The target is a RES domain-containing protein from Bacteroidota.

Target sequence: MDVFRIVQQEIRTRDLSGTGAFKVGGRWNSRGVYMLYTSGNSSLALLENLVHFDRFSVPDKLFLMTLELSDKAPLLLIKDTDYPDHWLQTDQTANRRLGDGWMHANRHLGIRVRSAVNPTDYNYLLNPLFAGFAELVTIKKVTALDLDNRLKGA

The starting design is a 94-residue minibinder: MIDKKVLKQYIKLFKKLEKLLKKKDYDQKEAKKIIDEFIKLFNKSKDEDAFSITSNYKGKFSFILHVIFEDKEYVVMASDKDKKFTAKLSVFKN

Co-folded model of the target and the binder:
Amino acid sequence: MDVFRIVQQEIRTRDLSGTGAFKVGGRWNSRGVYMLYTSGNSSLALLENLVHFDRFSVPDKLFLMTLELSDKAPLLLIKDTDYPDHWLQTDQTANRRLGDGWMHANRHLGIRVRSAVNPTDYNYLLNPLFAGFAELVTIKKVTALDLDNRLKGA
Amino acid sequence: MIDKKVLKQYIKLFKKLEKLLKKKDYDQKEAKKIIDEFIKLFNKSKDEDAFSITSNYKGKFSFILHVIFEDKEYVVMASDKDKKFTAKLSVFKN
């Protein structure tokens, strides 16, 4: 299956380490935990980036990574009943505790969670420390994106 | 900031690994030896500009090392699963 990630620098299109999330943390990981955030479709990947842009700091270029996950990749699909209470709110302590646990357990290549930006779609949280990661995750292609001007501070 | 002596050792290992990985069917035993040298160097130096995690569970090994110096960022990834050892070196420029 294909998953999608957007980066703002062409050099980063080869980076599957999750080092960015390791350095600053995210919705599902604390600082010091490796996690590679990807989306189930390319429009969601774009939307996940757009919600962080301020109108005066829209990047000049975006690069869409299409990653192929092997059919053999073990994925954990999080049930709607298993989300922390208020997981969409700004306090992400419970989310990070769960995500850190998934990565430390290291039983799956990735975890499927609903997107906080669009809960009808899914993000895929990949574990770069999963043994065999390089065989299970392939960079299928990289596409330079020119954003529609209405997205650049309209 | 990374110690200059430690940095020289990392650069030597990066070059050694890069040379080995040029071949698609590289010697996995030699790759494992080089990764073991990275682990030893990291544990000995514990520099602020170097980050590493090793996971070892039921004979499954994985490793990430991240070293920053000057305008470059080096990422080494390795794993051992089902008697197949793989390694990758990525270099990023700021």

The site combines helices and loops of the target, spanning Gln9 to Lys23, Gly32 and Tyr34, His104 to Asn106, and Pro128 to Glu135. The binder faces it with four strands, and every replacement below is made in the binder. All structures and binding effects described here are computed, and none has been measured.

## Position 90

How would changing serine 90 to asparagine alter engagement with the target? It is predicted to leave engagement about the same. Both small polar side chains only graze the target's Arg14 from strand 4. The starting sequence remains the working design.

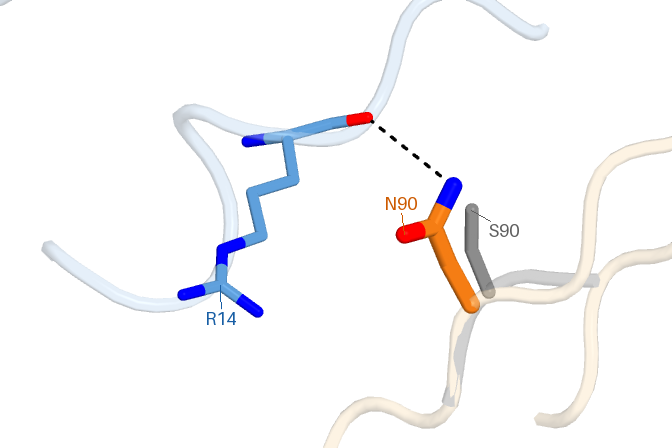
Serine 90 to asparagine near Arg14, with the old side chain gray, the new one orange and the target's residues blue. Each close-up shows one of several predicted models, with close polar atoms joined by dashes; the text follows the consensus of the predictions, so the two can differ.

## Position 81

How is binding affected by changing lysine 81 to leucine? Negatively, according to the prediction. Lys81, on strand 3, rests against the target's Ala131, whereas the leucine mutant cannot be placed on the target with confidence. Lysine's reach or charged tip may matter, and it stays.

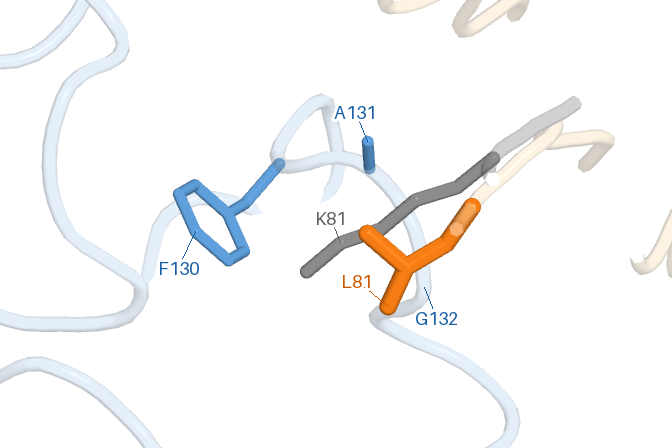
Lysine 81 to leucine beside the target's Phe130, Ala131 and Gly132.

## Position 53

Is the isoleucine 53 to valine mutant a stronger binder than the working design? Yes, it is predicted to be much stronger. Valine keeps isoleucine's strand 1 contacts with the target's Tyr34 and Leu129. The binder's His66 now meets the target's Phe22 and hydrogen-bonds to Tyr34, while the binder's Ser62 gains a hydrogen bond to the backbone of the target's Ala131. Being one carbon smaller, valine may let the sheet settle more snugly. This becomes the working design.

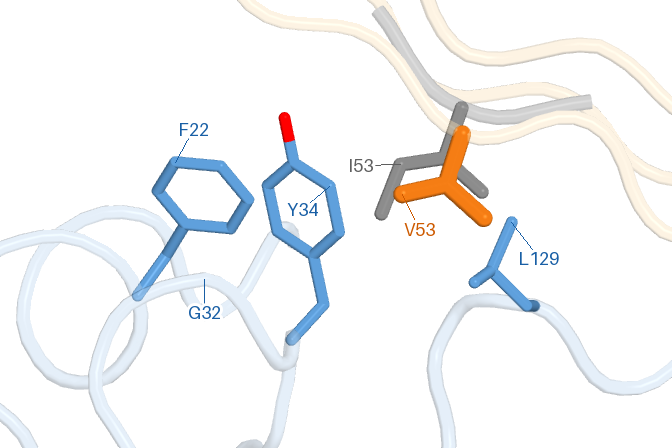
Isoleucine 53 to valine among the target's Phe22, Gly32, Tyr34 and Leu129.

## Positions 63 and 68

How would changing phenylalanine 63 to valine and isoleucine 68 to tryptophan alter engagement? The pair is predicted to weaken it. On strand 2, position 63 still only brushes the target's Leu129, while Trp68 leans on the target's Lys23, which isoleucine hardly reached. The binder's Met77 gains contact with the target's Phe133, but its His66 stops packing against Phe22 and Tyr34. That loss may outweigh the gains. Neither replacement is kept.

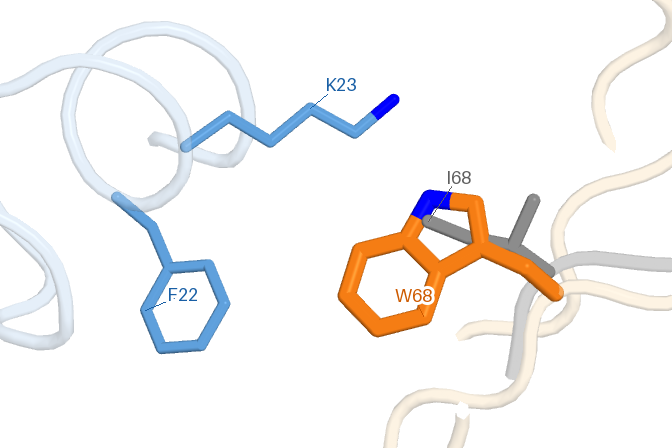
Isoleucine 68 to tryptophan near the target's Phe22 and Lys23.

## Positions 52 and 61

How is binding affected by changing serine 52 to arginine and phenylalanine 61 to glutamate? Very negatively, in the model. On strand 1, Arg52 loses serine's faint contact with the target's Tyr34. On strand 2, Glu61 presses against the target's Ala131, which phenylalanine only skimmed. The binder's Phe51 and Val53 lose their hold on the target's Phe22, Tyr34 and Leu129, suggesting that one or both new charges unsettle this hydrophobic patch. Both are dropped.

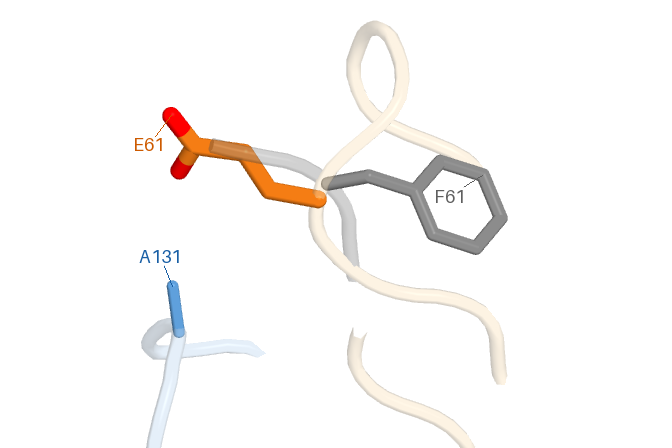
Phenylalanine 61 to glutamate beside the target's Ala131.

## Positions 50 and 90

Is a mutant with alanine 50 to valine and serine 90 to asparagine a stronger binder? Yes, it is predicted to be stronger. Loop position 50 makes no lasting target contact either way, and Asn90 only edges up to the target's Arg14. Elsewhere, the binder's Glu73 and Ser79 gain hydrogen bonds to the target's Thr19 and Gly132 backbone, respectively. Asn90 alone made little difference earlier, but in another background, so the credit is unsettled. Both join the working design.

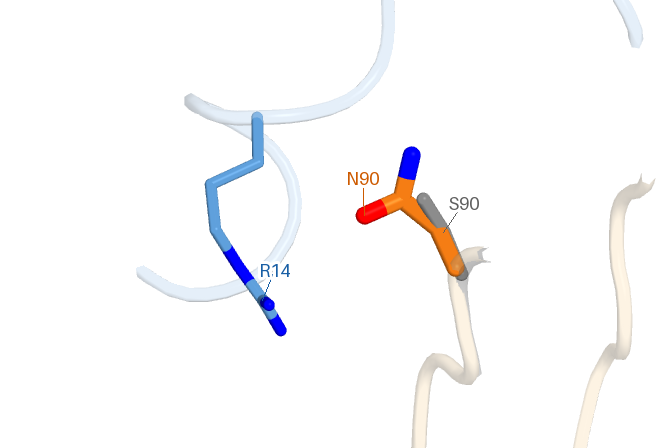
Serine 90 to asparagine beside the target's Arg14.

## Positions 55 and 62

How would changing serine 55 to phenylalanine and serine 62 to glycine alter engagement? Together they are predicted to strengthen it. On strand 1, Phe55 trades a hydrogen bond to the target's Asn106 for packing against it. On strand 2, Gly62 gives up serine's backbone hydrogen bond and most of its contact with the target's Leu129. The binder's Lys81 gains contact with the target's Gly132, and its Glu73 loses both the Thr19 bond and a like-charge encounter with the target's Asp15. Broader packing and less repulsion may repay the lost bonds. Both are carried forward.

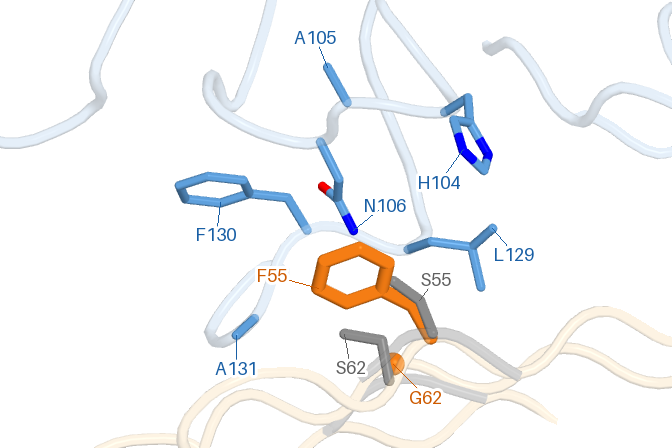
Serine 55 to phenylalanine and serine 62 to glycine near the target's His104 to Asn106 and Leu129 to Ala131.

## Positions 53 and 81

How is binding affected by changing valine 53 to tyrosine and lysine 81 to isoleucine? The predicted effect is strongly negative. Tyr53 keeps the target's Tyr34 and Leu129 and adds His104, while Ile81 keeps Ala131 and Gly132, so the contacts do not explain the drop. Extra bulk at 53 or lost charge at 81 could each be responsible. Neither is kept.

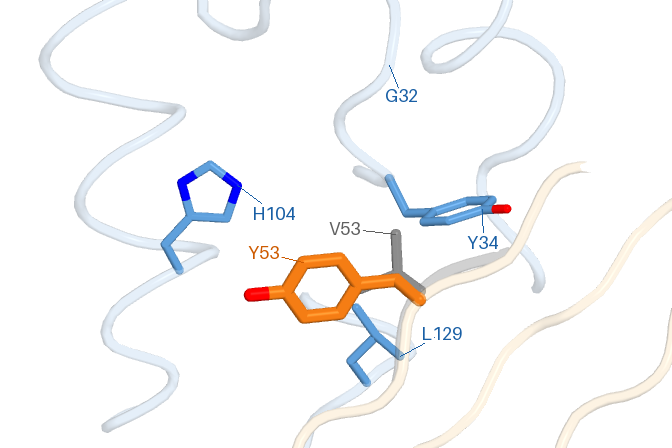
Valine 53 to tyrosine among the target's Gly32, Tyr34, His104 and Leu129.

## Position 55

Is the phenylalanine 55 to methionine mutant a stronger binder? No, it is predicted to be roughly equivalent. Methionine lies against the target's Leu129 instead of Asn106, suggesting that a flexible hydrophobic chain serves as well as a ring here. The working design keeps Phe55.

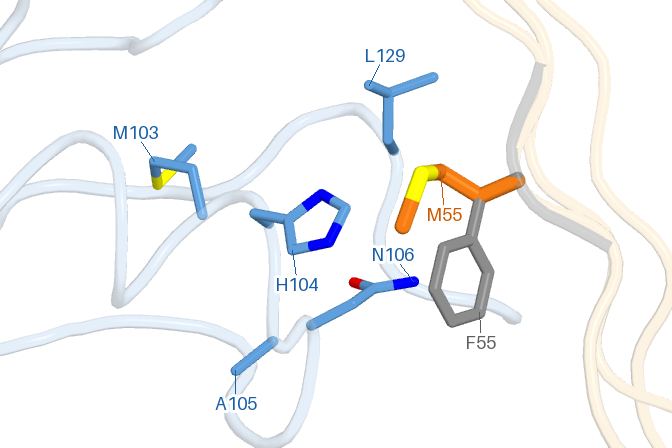
Phenylalanine 55 to methionine near the target's Met103 to Asn106 and Leu129.

## Positions 81 and 92

How would changing lysine 81 to methionine and phenylalanine 92 to leucine alter engagement? They are predicted to weaken it greatly. Lys81 sits against the target's Ala131 and Gly132, and Phe92, on strand 4, covers the target's Ile11, Arg12 and Asp15. The mutant has no reliable placement, so the loss of the charge cannot be separated from the loss of the ring. Both are set aside.

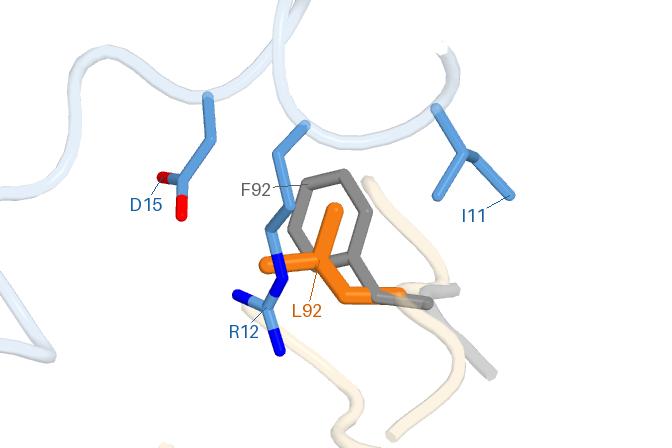
Phenylalanine 92 to leucine near the target's Ile11, Arg12 and Asp15, with the mutant laid onto the earlier design's pose.

## Position 60

How is binding affected by changing lysine 60 to glutamate? It isn't, really, in the prediction. Both side chains rest on the target's Ala131 from strand 2, so this contact probably depends little on charge. Lys60 stays.

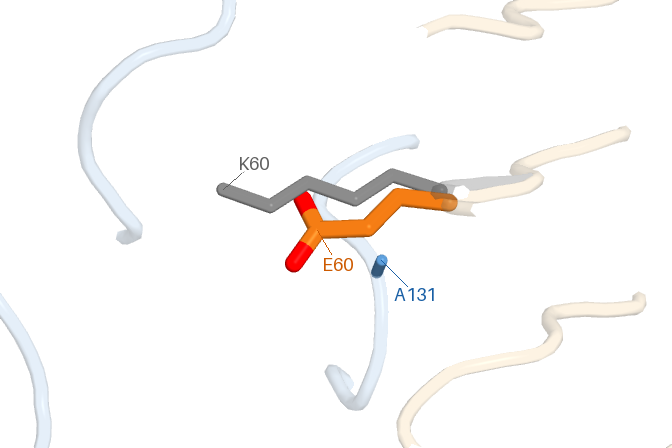
Lysine 60 to glutamate beside the target's Ala131.

## Position 75

Is the valine 75 to isoleucine mutant a stronger binder? No, its predicted binding is about equal. On strand 3, isoleucine keeps the target's Thr19 and also reaches Ser17, but the binder's Asn94 loses its hydrogen bond to the target's Arg12. The effects may cancel, and Val75 stays.

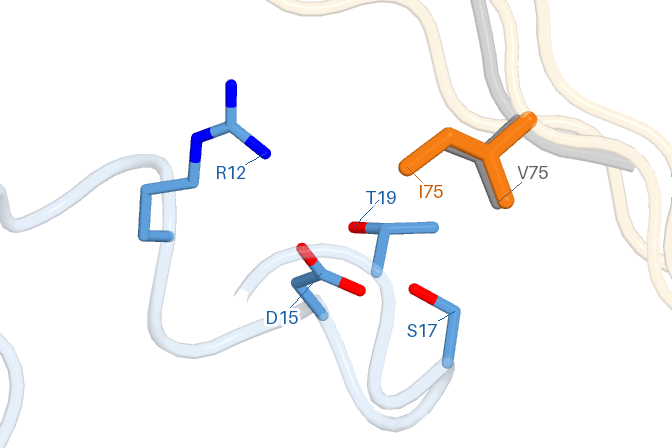
Valine 75 to isoleucine near the target's Arg12, Asp15, Ser17 and Thr19.

## Positions 52 and 86

How would changing serine 52 to alanine and threonine 86 to serine alter engagement? They leave predicted engagement essentially unchanged. Before and after, position 52 only skims the target's Tyr34, and position 86, on strand 4, only skims Ala134 and Glu135. Such marginal positions seem to tolerate a small trim. The working design stands.

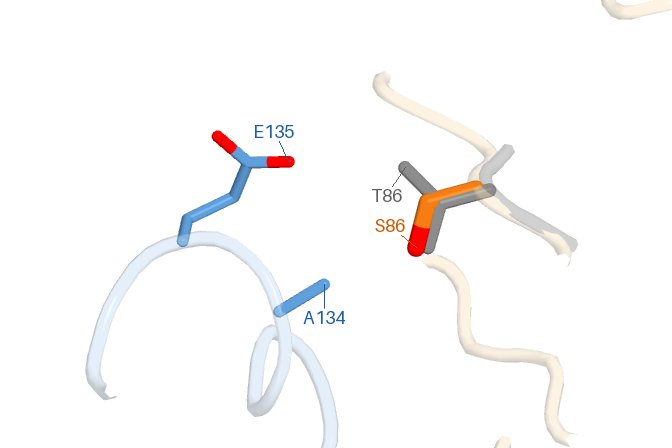
Threonine 86 to serine near the target's Ala134 and Glu135.

## Positions 61 and 92

How is binding affected by changing phenylalanine 61 to tryptophan and phenylalanine 92 to tyrosine? Very negatively, as modelled. Phe61 hardly meets the target's Ala131, while Phe92 lies on Ile11, Arg12 and Asp15. The mutant's position on the target is too uncertain to show new contacts. Both rings grow and gain a polar group, and either might fit poorly. Neither is kept.

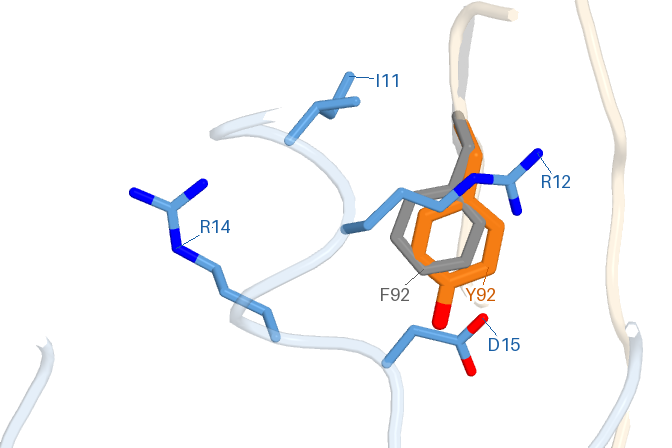
Phenylalanine 92 to tyrosine near the target's Ile11, Arg12, Arg14 and Asp15.

## Positions 61 and 77

Is a mutant with phenylalanine 61 to tryptophan and methionine 77 to glutamine a stronger binder? No, it is predicted to be weaker. Trp61 only grazes the target's Ala131. On strand 3, Gln77 swaps methionine's packing against the target's Leu16, Ser17 and Phe133 for hydrogen bonds to the backbones of Leu16 and Pro128. The binder's Thr86 and Asn90 gain contacts, while its Asn94 loses the bond to the target's Arg12. Polar bonds may not repay lost hydrophobic packing, though Trp61 could share the blame. Both are dropped.

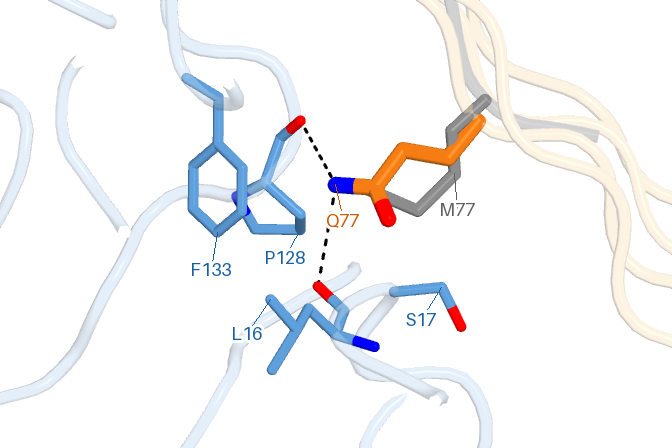
Methionine 77 to glutamine among the target's Leu16, Ser17, Pro128 and Phe133.

## Position 81

How would changing lysine 81 to leucine alter engagement in the current working design? It is predicted to weaken it sharply. Lysine lies along the target's Ala131 and Gly132, while leucine again leaves the binder without a dependable placement. Every mutant with a hydrophobic residue here fares worse, suggesting that lysine's charged tip matters even though it shows no salt bridge. Lys81 stays.

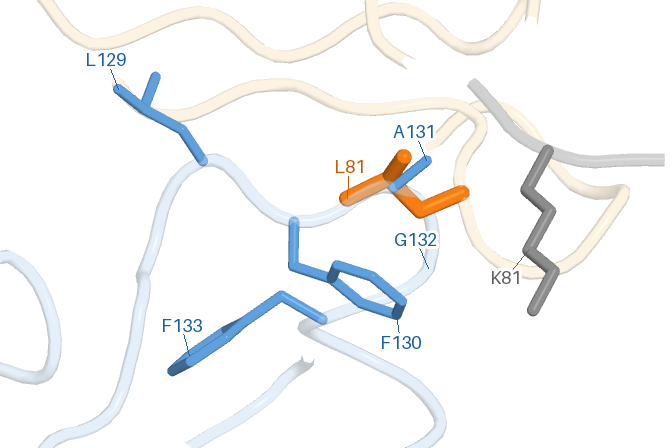
Lysine 81 to leucine near the target's Leu129 to Phe133, with the mutant laid onto the earlier design's pose.

## Positions 55 and 64

How is binding affected by changing phenylalanine 55 to tyrosine and isoleucine 64 to histidine? Very negatively, by prediction. Tyr55 keeps the contact with the target's Asn106. On strand 2, however, His64 abandons isoleucine's place against the target's Tyr34, Pro128 and Leu129 and merely brushes Ser17. The binder's Val75, Met77 and Lys81 also lose contacts. A polar ring in this hydrophobic cluster is the likelier cause, though it is not tested alone. Neither is kept.

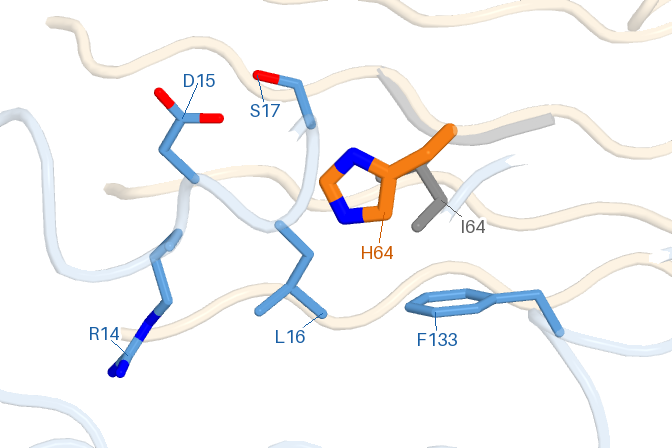
Isoleucine 64 to histidine near the target's Arg14 to Ser17 and Phe133, with the old binder laid onto the new pose.

## What the target wants

The best design overall carries Val50, Val53, Phe55, Gly62 and Asn90. It is predicted to bind far better than the starting design, with a confidently modelled interface.

Final sequence: MIDKKVLKQYIKLFKKLEKLLKKKDYDQKEAKKIIDEFIKLFNKSKDEDVFSVTFNYKGKFGFILHVIFEDKEYVVMASDKDKKFTAKLNVFKN

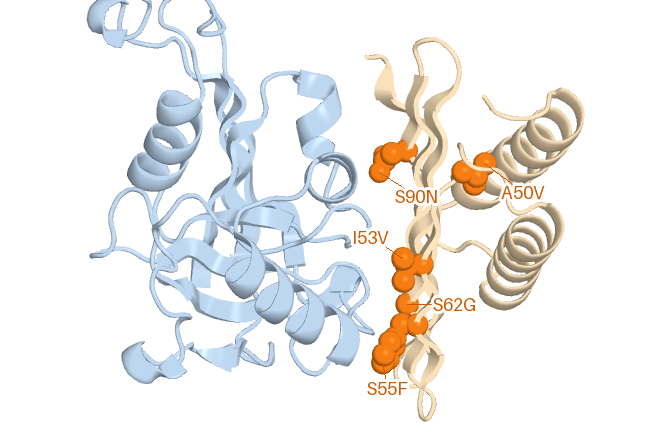
The whole final complex, with the target pale blue, the binder pale orange and side chains that differ from the start as orange spheres.

The predictions favor a close hydrophobic fit around the target's Phe22, Tyr34, Pro128 and Leu129. The binder supplies it with Phe51, a compact valine at 53, isoleucine at 64, and His66, which also hydrogen-bonds to Tyr34. Position 55 takes phenylalanine or methionine, both tested alongside Gly62.

Beyond that patch, the predictions favor lysine at 81 beside the target's Ala131 and Gly132. Paired replacements also suggest keeping methionine at 77 and phenylalanine at 92. The binder's Glu73 forms salt bridges with the target's Arg12 and Lys23, and its Lys84 with Glu135, though neither position is varied. Positions 60, 75 and 86 tolerate the replacements tried.

The predictions argue most directly against leucine at 81. Less certainly, they disfavor bulk at 53 or 68, polar residues at 64 or 77, and new charges at 52 and 61. An added contact alone is a poor guide to what they favor, since several mutants gain one and still fare worse.